Fitting a helical minibinder to a bacterial DNA repair methyltransferase

The chemical problem at this site is how to cover a patch of mostly nonpolar side chains while accommodating the charged ones around it. The target is a bacterial methylated-DNA--protein-cysteine methyltransferase, and the patch is formed by helices, the end of a strand and nearby loops. The binder is a 63-residue minibinder with two helices. All structures and outcomes here are computed predictions, and none comes from an experiment.

Target sequence: MTLFYKEMESPVGKLKLVASEKALVAVLWEQERPDRVRLDTPKLDQHHPILLKAERQLREYFAGERTQFELPLEPRGNEFQKKVWRALREIPFGKTRSYLDLAKAIGSPKASRAVGAANGKNPLSIVIPCHRVVGTDGALTGFAILLALEARAGGPVKG

Starting binder: SKEKQIKKLEQQIRVLRKRIKELFKKLDKSKNKKERKELKKEIIKLIELIIDIFTQIREILRQ

Each trial makes one change to the binder and is compared with the parent, meaning the best design so far.

Trial 1. I51D puts an aspartate in helix 2, where isoleucine packs against the target's A148, L149 and R152. Judged against the parent, the variant's predicted hold on the target is far looser. No reliable binding arrangement emerges. Although R152 offers an opposite charge, the likely cost of pressing a carboxylate against alanine and leucine, away from water, seems to outweigh it.

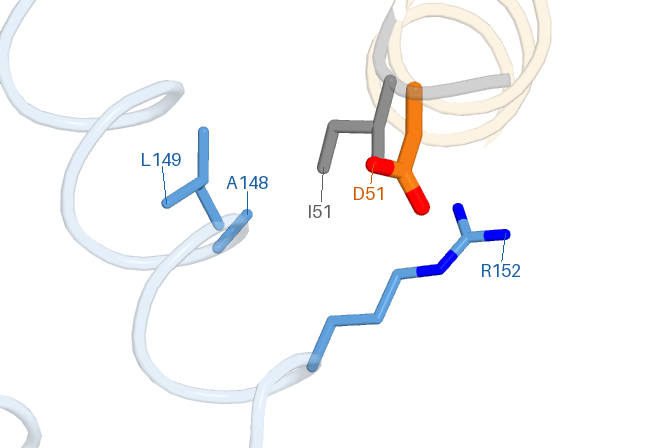
I51D, with the variant laid onto the parent's pose, shows the old side chain in gray, the new one in orange and target A148, L149 and R152 in blue. Each close-up shows one of several predicted models, with close polar atoms joined by dashes; the text goes by what most predictions agree on, which may be fewer bonds.

Trial 2. F24V shrinks a helix 1 side chain that rests on target T141 and A144. Given this change, the model would expect diminished binding. Valine touches target A139 instead, and the binder's R58 picks up a contact with target R59. The ring's original contacts are gone, though that alone may not account for the decline.

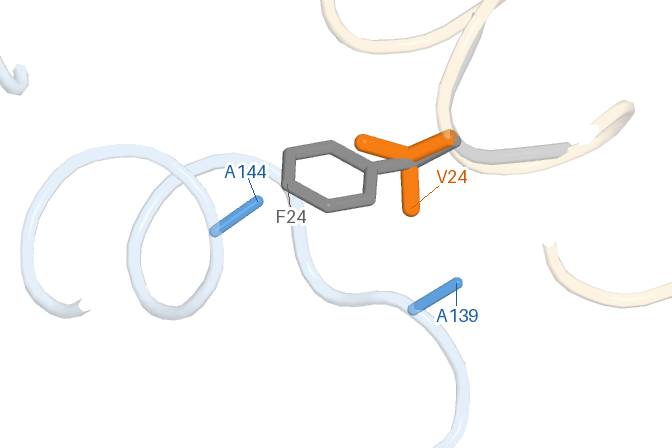
F24V is shown near target A139 and A144, with the parent laid onto the new pose.

Trial 3. F54M replaces the helix 2 ring that lies against target P11 and F62. With methionine there, the predicted association seems to deteriorate. The model cannot place this binder with confidence, so there are no contacts to explain the result. Being nonpolar is apparently not enough at this position.

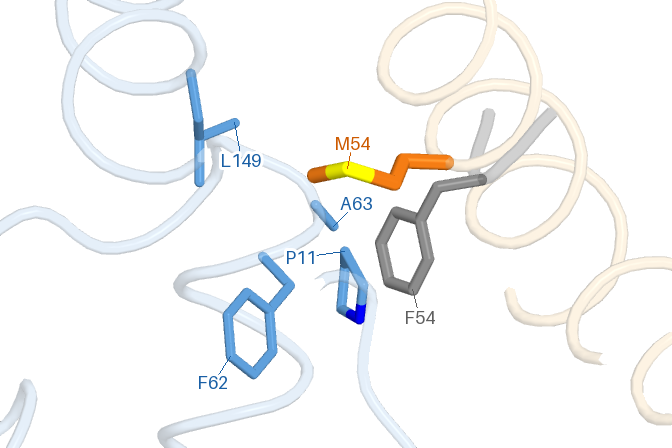
F54M is shown beside target P11, F62, A63 and L149.

Trial 4. F24S exchanges the ring on target T141 and A144 for a small hydroxyl side chain. One would expect this variant to bind about as tightly as the parent, which stays in place. Serine only grazes target A139 and T141, and the binder's I51 loses contact with target A148. The ring is evidently dispensable in the model, and the contacts do not explain why serine fares better than valine.

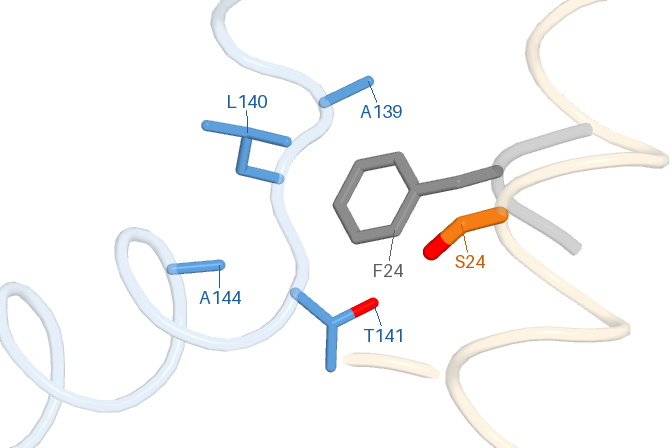
F24S is shown with target A139, L140, T141 and A144.

Trial 5. F54E places an acid where phenylalanine meets target P11 and F62. The model predicts that this binder should bind far less avidly than the parent. It finds no dependable pose. Proline and phenylalanine offer nothing to balance a negative charge, which probably makes glutamate costly to bury here.

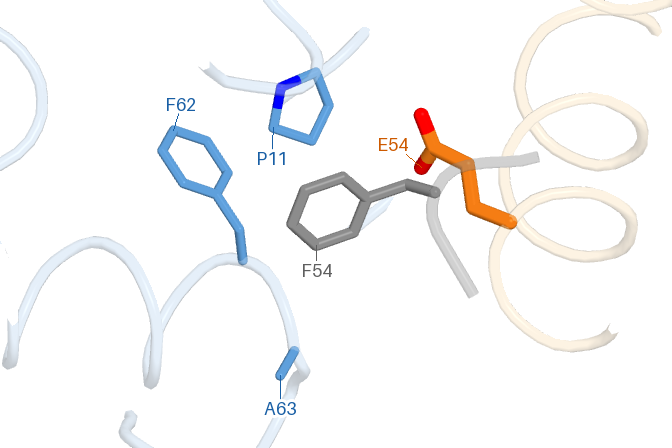
F54E is shown beside target P11, F62 and A63.

Trial 6. I51L swaps the isoleucine on target A148, L149 and R152 for its isomer. In this variant, the computed bond with the target is stronger than in the parent, and the change is carried forward. Leucine touches the same residues. It branches farther from the backbone and is generally more comfortable in a helix, so it may fit better while keeping the nonpolar character that aspartate lacks.

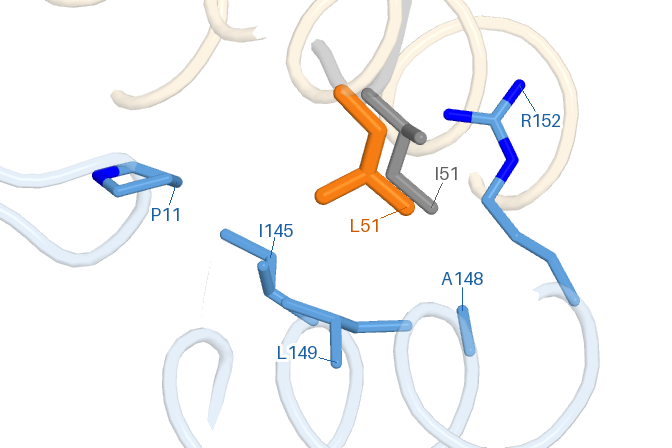
I51L is shown among target P11, I145, A148, L149 and R152.

Trial 7. E10F replaces a helix 1 glutamate that packs against the target's E9, another acid. Judged against the parent, the variant's modelled hold is firmer, so F10 joins L51 in the new parent. The ring lies against both E9 and S10 of the target. It plausibly helps by covering more surface and by removing a negative charge from beside another, although this trial cannot separate those effects.

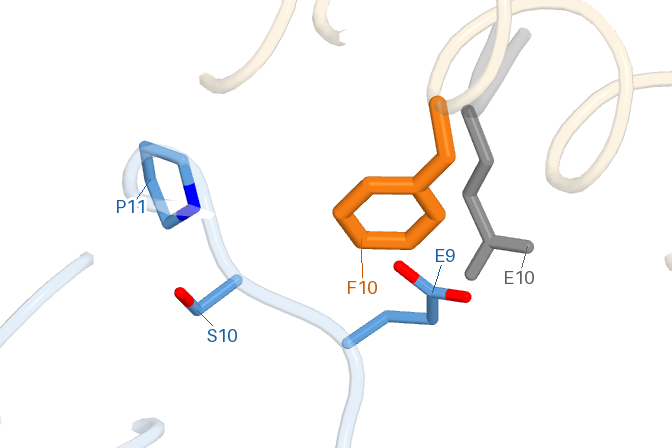
E10F is shown next to target E9, S10 and P11.

Trial 8. I50Y puts an aromatic ring in helix 2, where isoleucine contacts target P11 and I145. Given this change, the model would expect greatly diminished binding. No trustworthy arrangement of the complex is found. The isoleucine sits between a target loop and a target helix, and that space may be too tight for tyrosine or poorly suited to its hydroxyl.

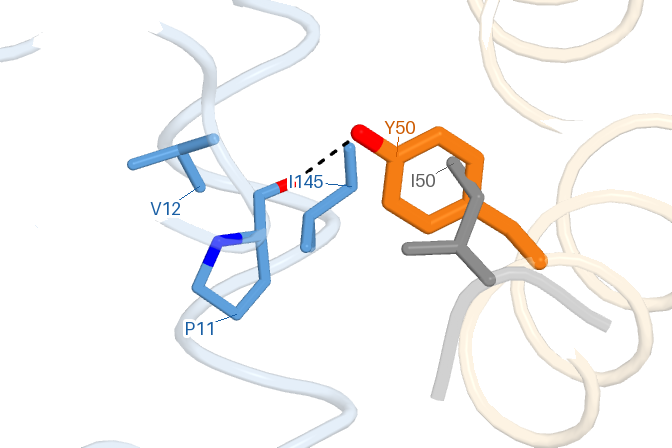
I50Y is shown with target P11, V12 and I145.

Trial 9. K21D reverses the charge of a helix 1 residue that hydrogen bonds to target Q31. With this change, the predicted association seems to improve, and the parent now carries F10, D21 and L51. Aspartate hydrogen bonds to target T141 instead, and the binder's R17 gains packing against that threonine. A short hydrogen bond acceptor may seat this stretch of helix more snugly than a long, flexible lysine does.

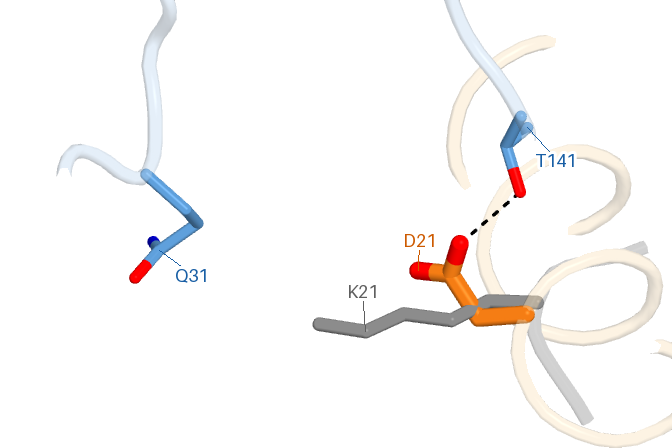
K21D is shown with target Q31 and T141.

Trial 10. F54Y adds a hydroxyl to the ring that packs on target P11 and F62. One would expect the variant to bind about as tightly as the parent, and the change is not kept. Tyrosine retains both partners. The ring presumably does the same job as before, with the hydroxyl making little difference.

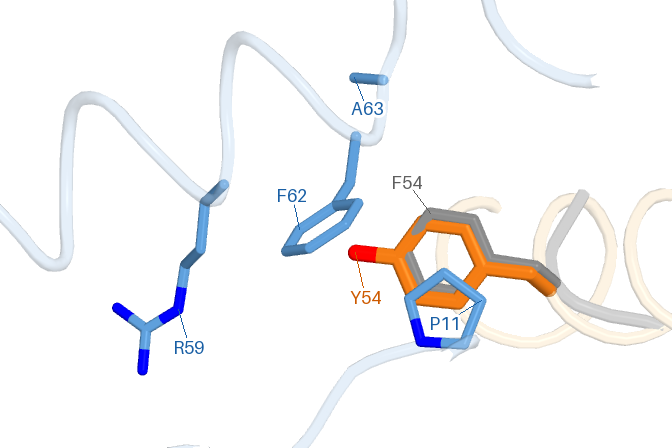
F54Y is shown beside target P11, R59, F62 and A63.

Trial 11. I20V trims a carbon from a helix 1 residue that touches target T141. By the model's estimate, this binder should bind about as avidly as the parent, which is retained. Valine still reaches T141, suggesting that a compact branched side chain is sufficient.

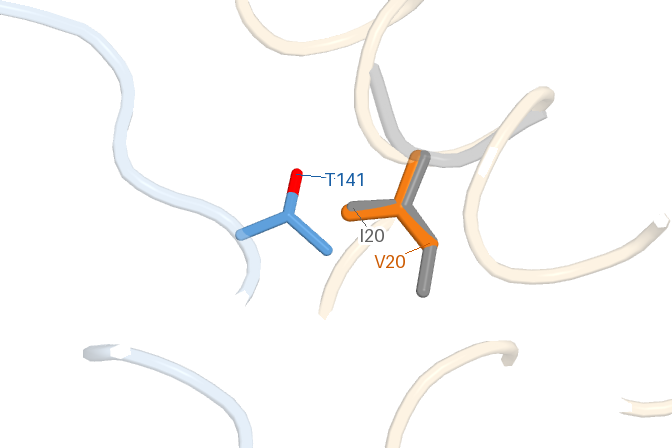
I20V is shown against target T141.

Trial 12. L61R introduces a positive charge near the end of helix 2, where leucine has no lasting contact with the target. In this variant, the predicted bond is about as strong as in the parent, so leucine stays. The arginine comes near the target's R59. Like charges repel, but at the edge of the interface water probably screens them and long side chains can turn away.

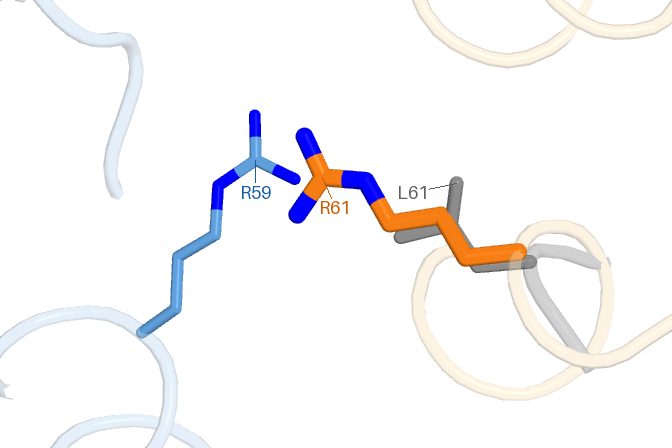
L61R is shown near target R59.

Trial 13. I6V shortens a residue early in helix 1 that makes no persistent target contact. Judged against the parent, the computed hold is neither firmer nor looser, and the change is dropped. Valine also stays clear of the target, which probably explains why so little happens.

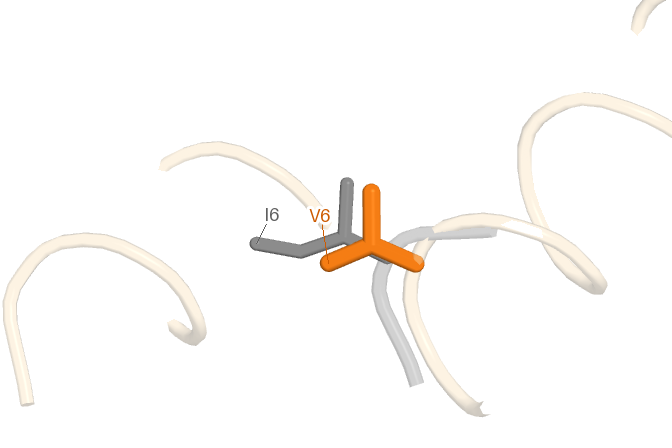
I6V is shown with no target residue close enough to draw.

Trial 14. F54Q offers a neutral amide in place of the ring on target P11 and F62. Given this change, the model would expect essentially unaltered binding, and the parent keeps phenylalanine. Glutamine packs against the same residues, so an aromatic ring is not essential. Its contrast with the similarly shaped glutamate points to charge as the problem in trial 5, although that trial used an earlier parent. Why methionine fares worse remains unexplained.

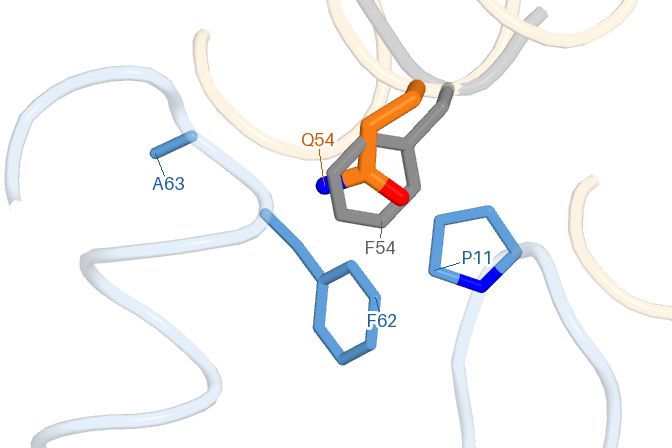
F54Q is shown beside target P11, F62 and A63.

Trial 15. F24E substitutes an acid for the ring, which in the current parent covers target L140, T141 and A144. With this change, the modelled association seems to deteriorate. Glutamate touches target A139 instead, and the binder's R17 loses its packing on T141. A charge may suit this largely nonpolar patch poorly. Loss of the ring is unlikely to be the whole reason, since serine was tolerated in the starting design.

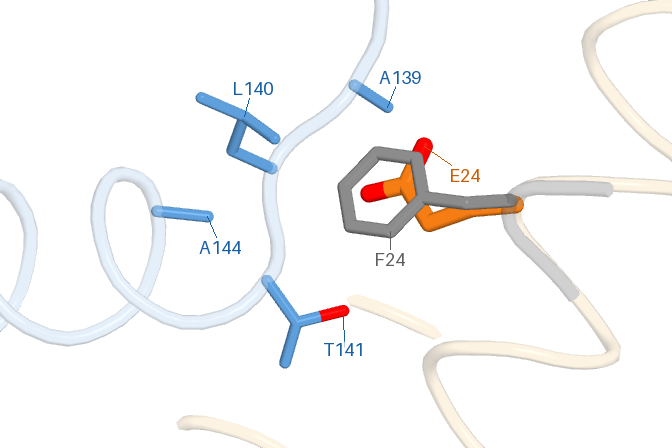
F24E is shown with target A139, L140, T141 and A144.

Trial 16. I20F enlarges the side chain resting on target T141. One would expect this variant to bind far more weakly than the parent. The ring reaches target A144 and I145, but the binder's R17 loses T141 and I145, and its F24 loses A144. Since the smaller valine is tolerated, the likely trouble is bulk that displaces neighboring contacts.

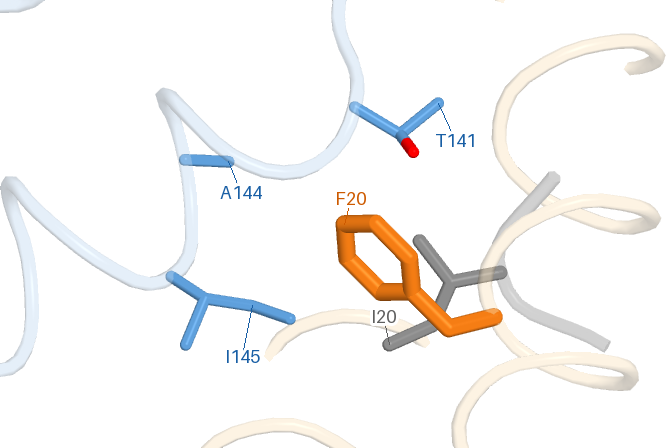
I20F is shown with target T141, A144 and I145.

Trial 17. R17D replaces a helix 1 arginine that packs on target V12, T141 and I145 and forms a salt bridge with target E30. The binder is predicted to bind much less avidly than the parent. The model settles on no convincing pose. Aspartate is probably too short to reproduce the packing, and it brings a negative charge toward E30.

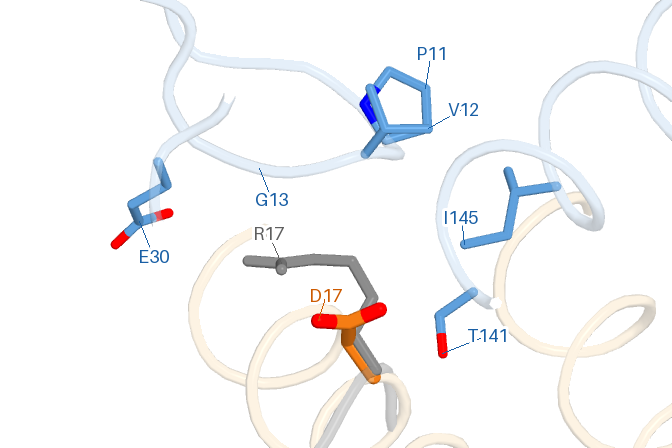
R17D, with the variant laid onto the parent's pose, is shown near target P11, V12, G13, E30, T141 and I145.

Trial 18. I20Y puts a hydroxyl-bearing ring where isoleucine touches target T141. In this variant, the computed bond is far weaker than in the parent. Tyrosine packs on target T141 and I145 and hydrogen bonds to the T141 backbone. The binder's R17 gains a hydrogen bond to the backbone of target V12, but loses its packing on V12 and T141 and its salt bridge with E30. As with phenylalanine, a large ring appears to dislodge R17, and the new hydrogen bonds do not compensate.

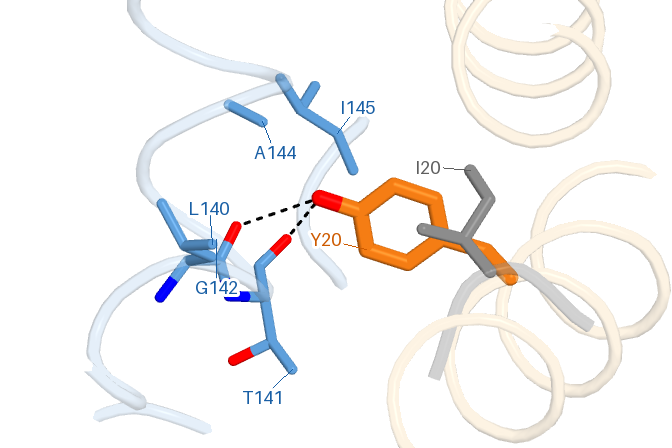
I20Y is shown with target L140, T141, G142, A144 and I145.

Trial 19. R17W puts a large neutral side chain in place of the arginine that lies on target V12, T141 and I145 and pairs with E30. Judged against the parent, the predicted hold is looser. Tryptophan keeps the packing partners but cannot form the salt bridge. The binder's R14 gains a salt bridge with target E9, while its I50 loses target I145. The decline is milder than with aspartate, suggesting that arginine contributes through both packing and charge.

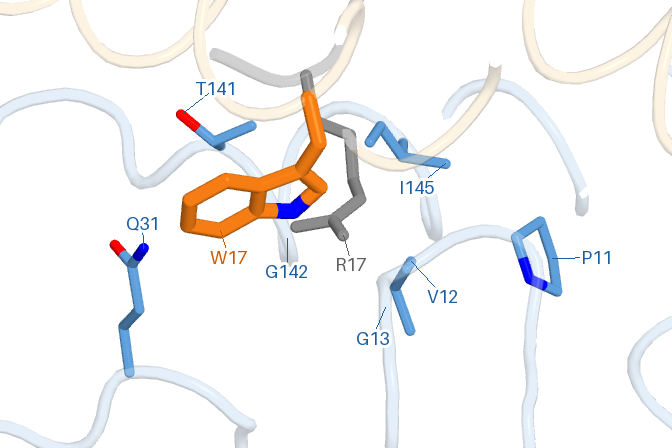
R17W is shown among target P11, V12, G13, Q31, T141, G142 and I145.

The best design overall is the one from trial 9, carrying E10F, K21D and I51L. It is predicted to bind far better than the starting binder, and its interface is modelled with confidence.

Final binder: SKEKQIKKLFQQIRVLRKRIDELFKKLDKSKNKKERKELKKEIIKLIELILDIFTQIREILRQ

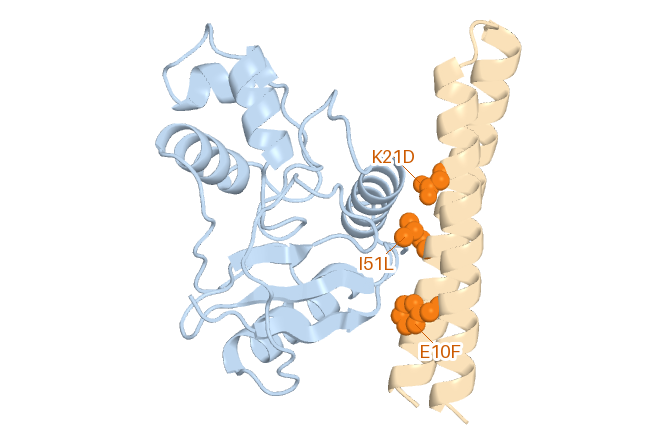
The final complex shows the target in pale blue, the binder in pale orange and the side chains that differ from the start as orange spheres.

For this target, the predictions favor well-fitted nonpolar contacts with specific polar partners alongside. On helix 1, they favor phenylalanine at position 10 against target E9 and S10, and arginine at 17 to cover V12, T141 and I145 while pairing with E30. Position 20 suits a compact branched side chain, and position 21 an aspartate that hydrogen bonds to target T141. Phenylalanine at 24 covers target L140, T141 and A144, though serine was tolerated there.

On helix 2, they favor isoleucine at 50 against target I145 and leucine at 51 against A148, L149 and R152. Position 54 accepts phenylalanine, tyrosine or glutamine over target P11 and F62. The binder's I47 packs on target A144 and I145, its R14 pairs with E30, and its E48 and D52 pair with R152, but none of these was varied. Positions 6 and 61 seem permissive, on one change each.

The predictions argue against acids at binder positions 17, 24, 51 and 54, against aromatic rings at 20, and against tyrosine at 50. They also disfavor tryptophan at 17, valine at 24 and methionine at 54.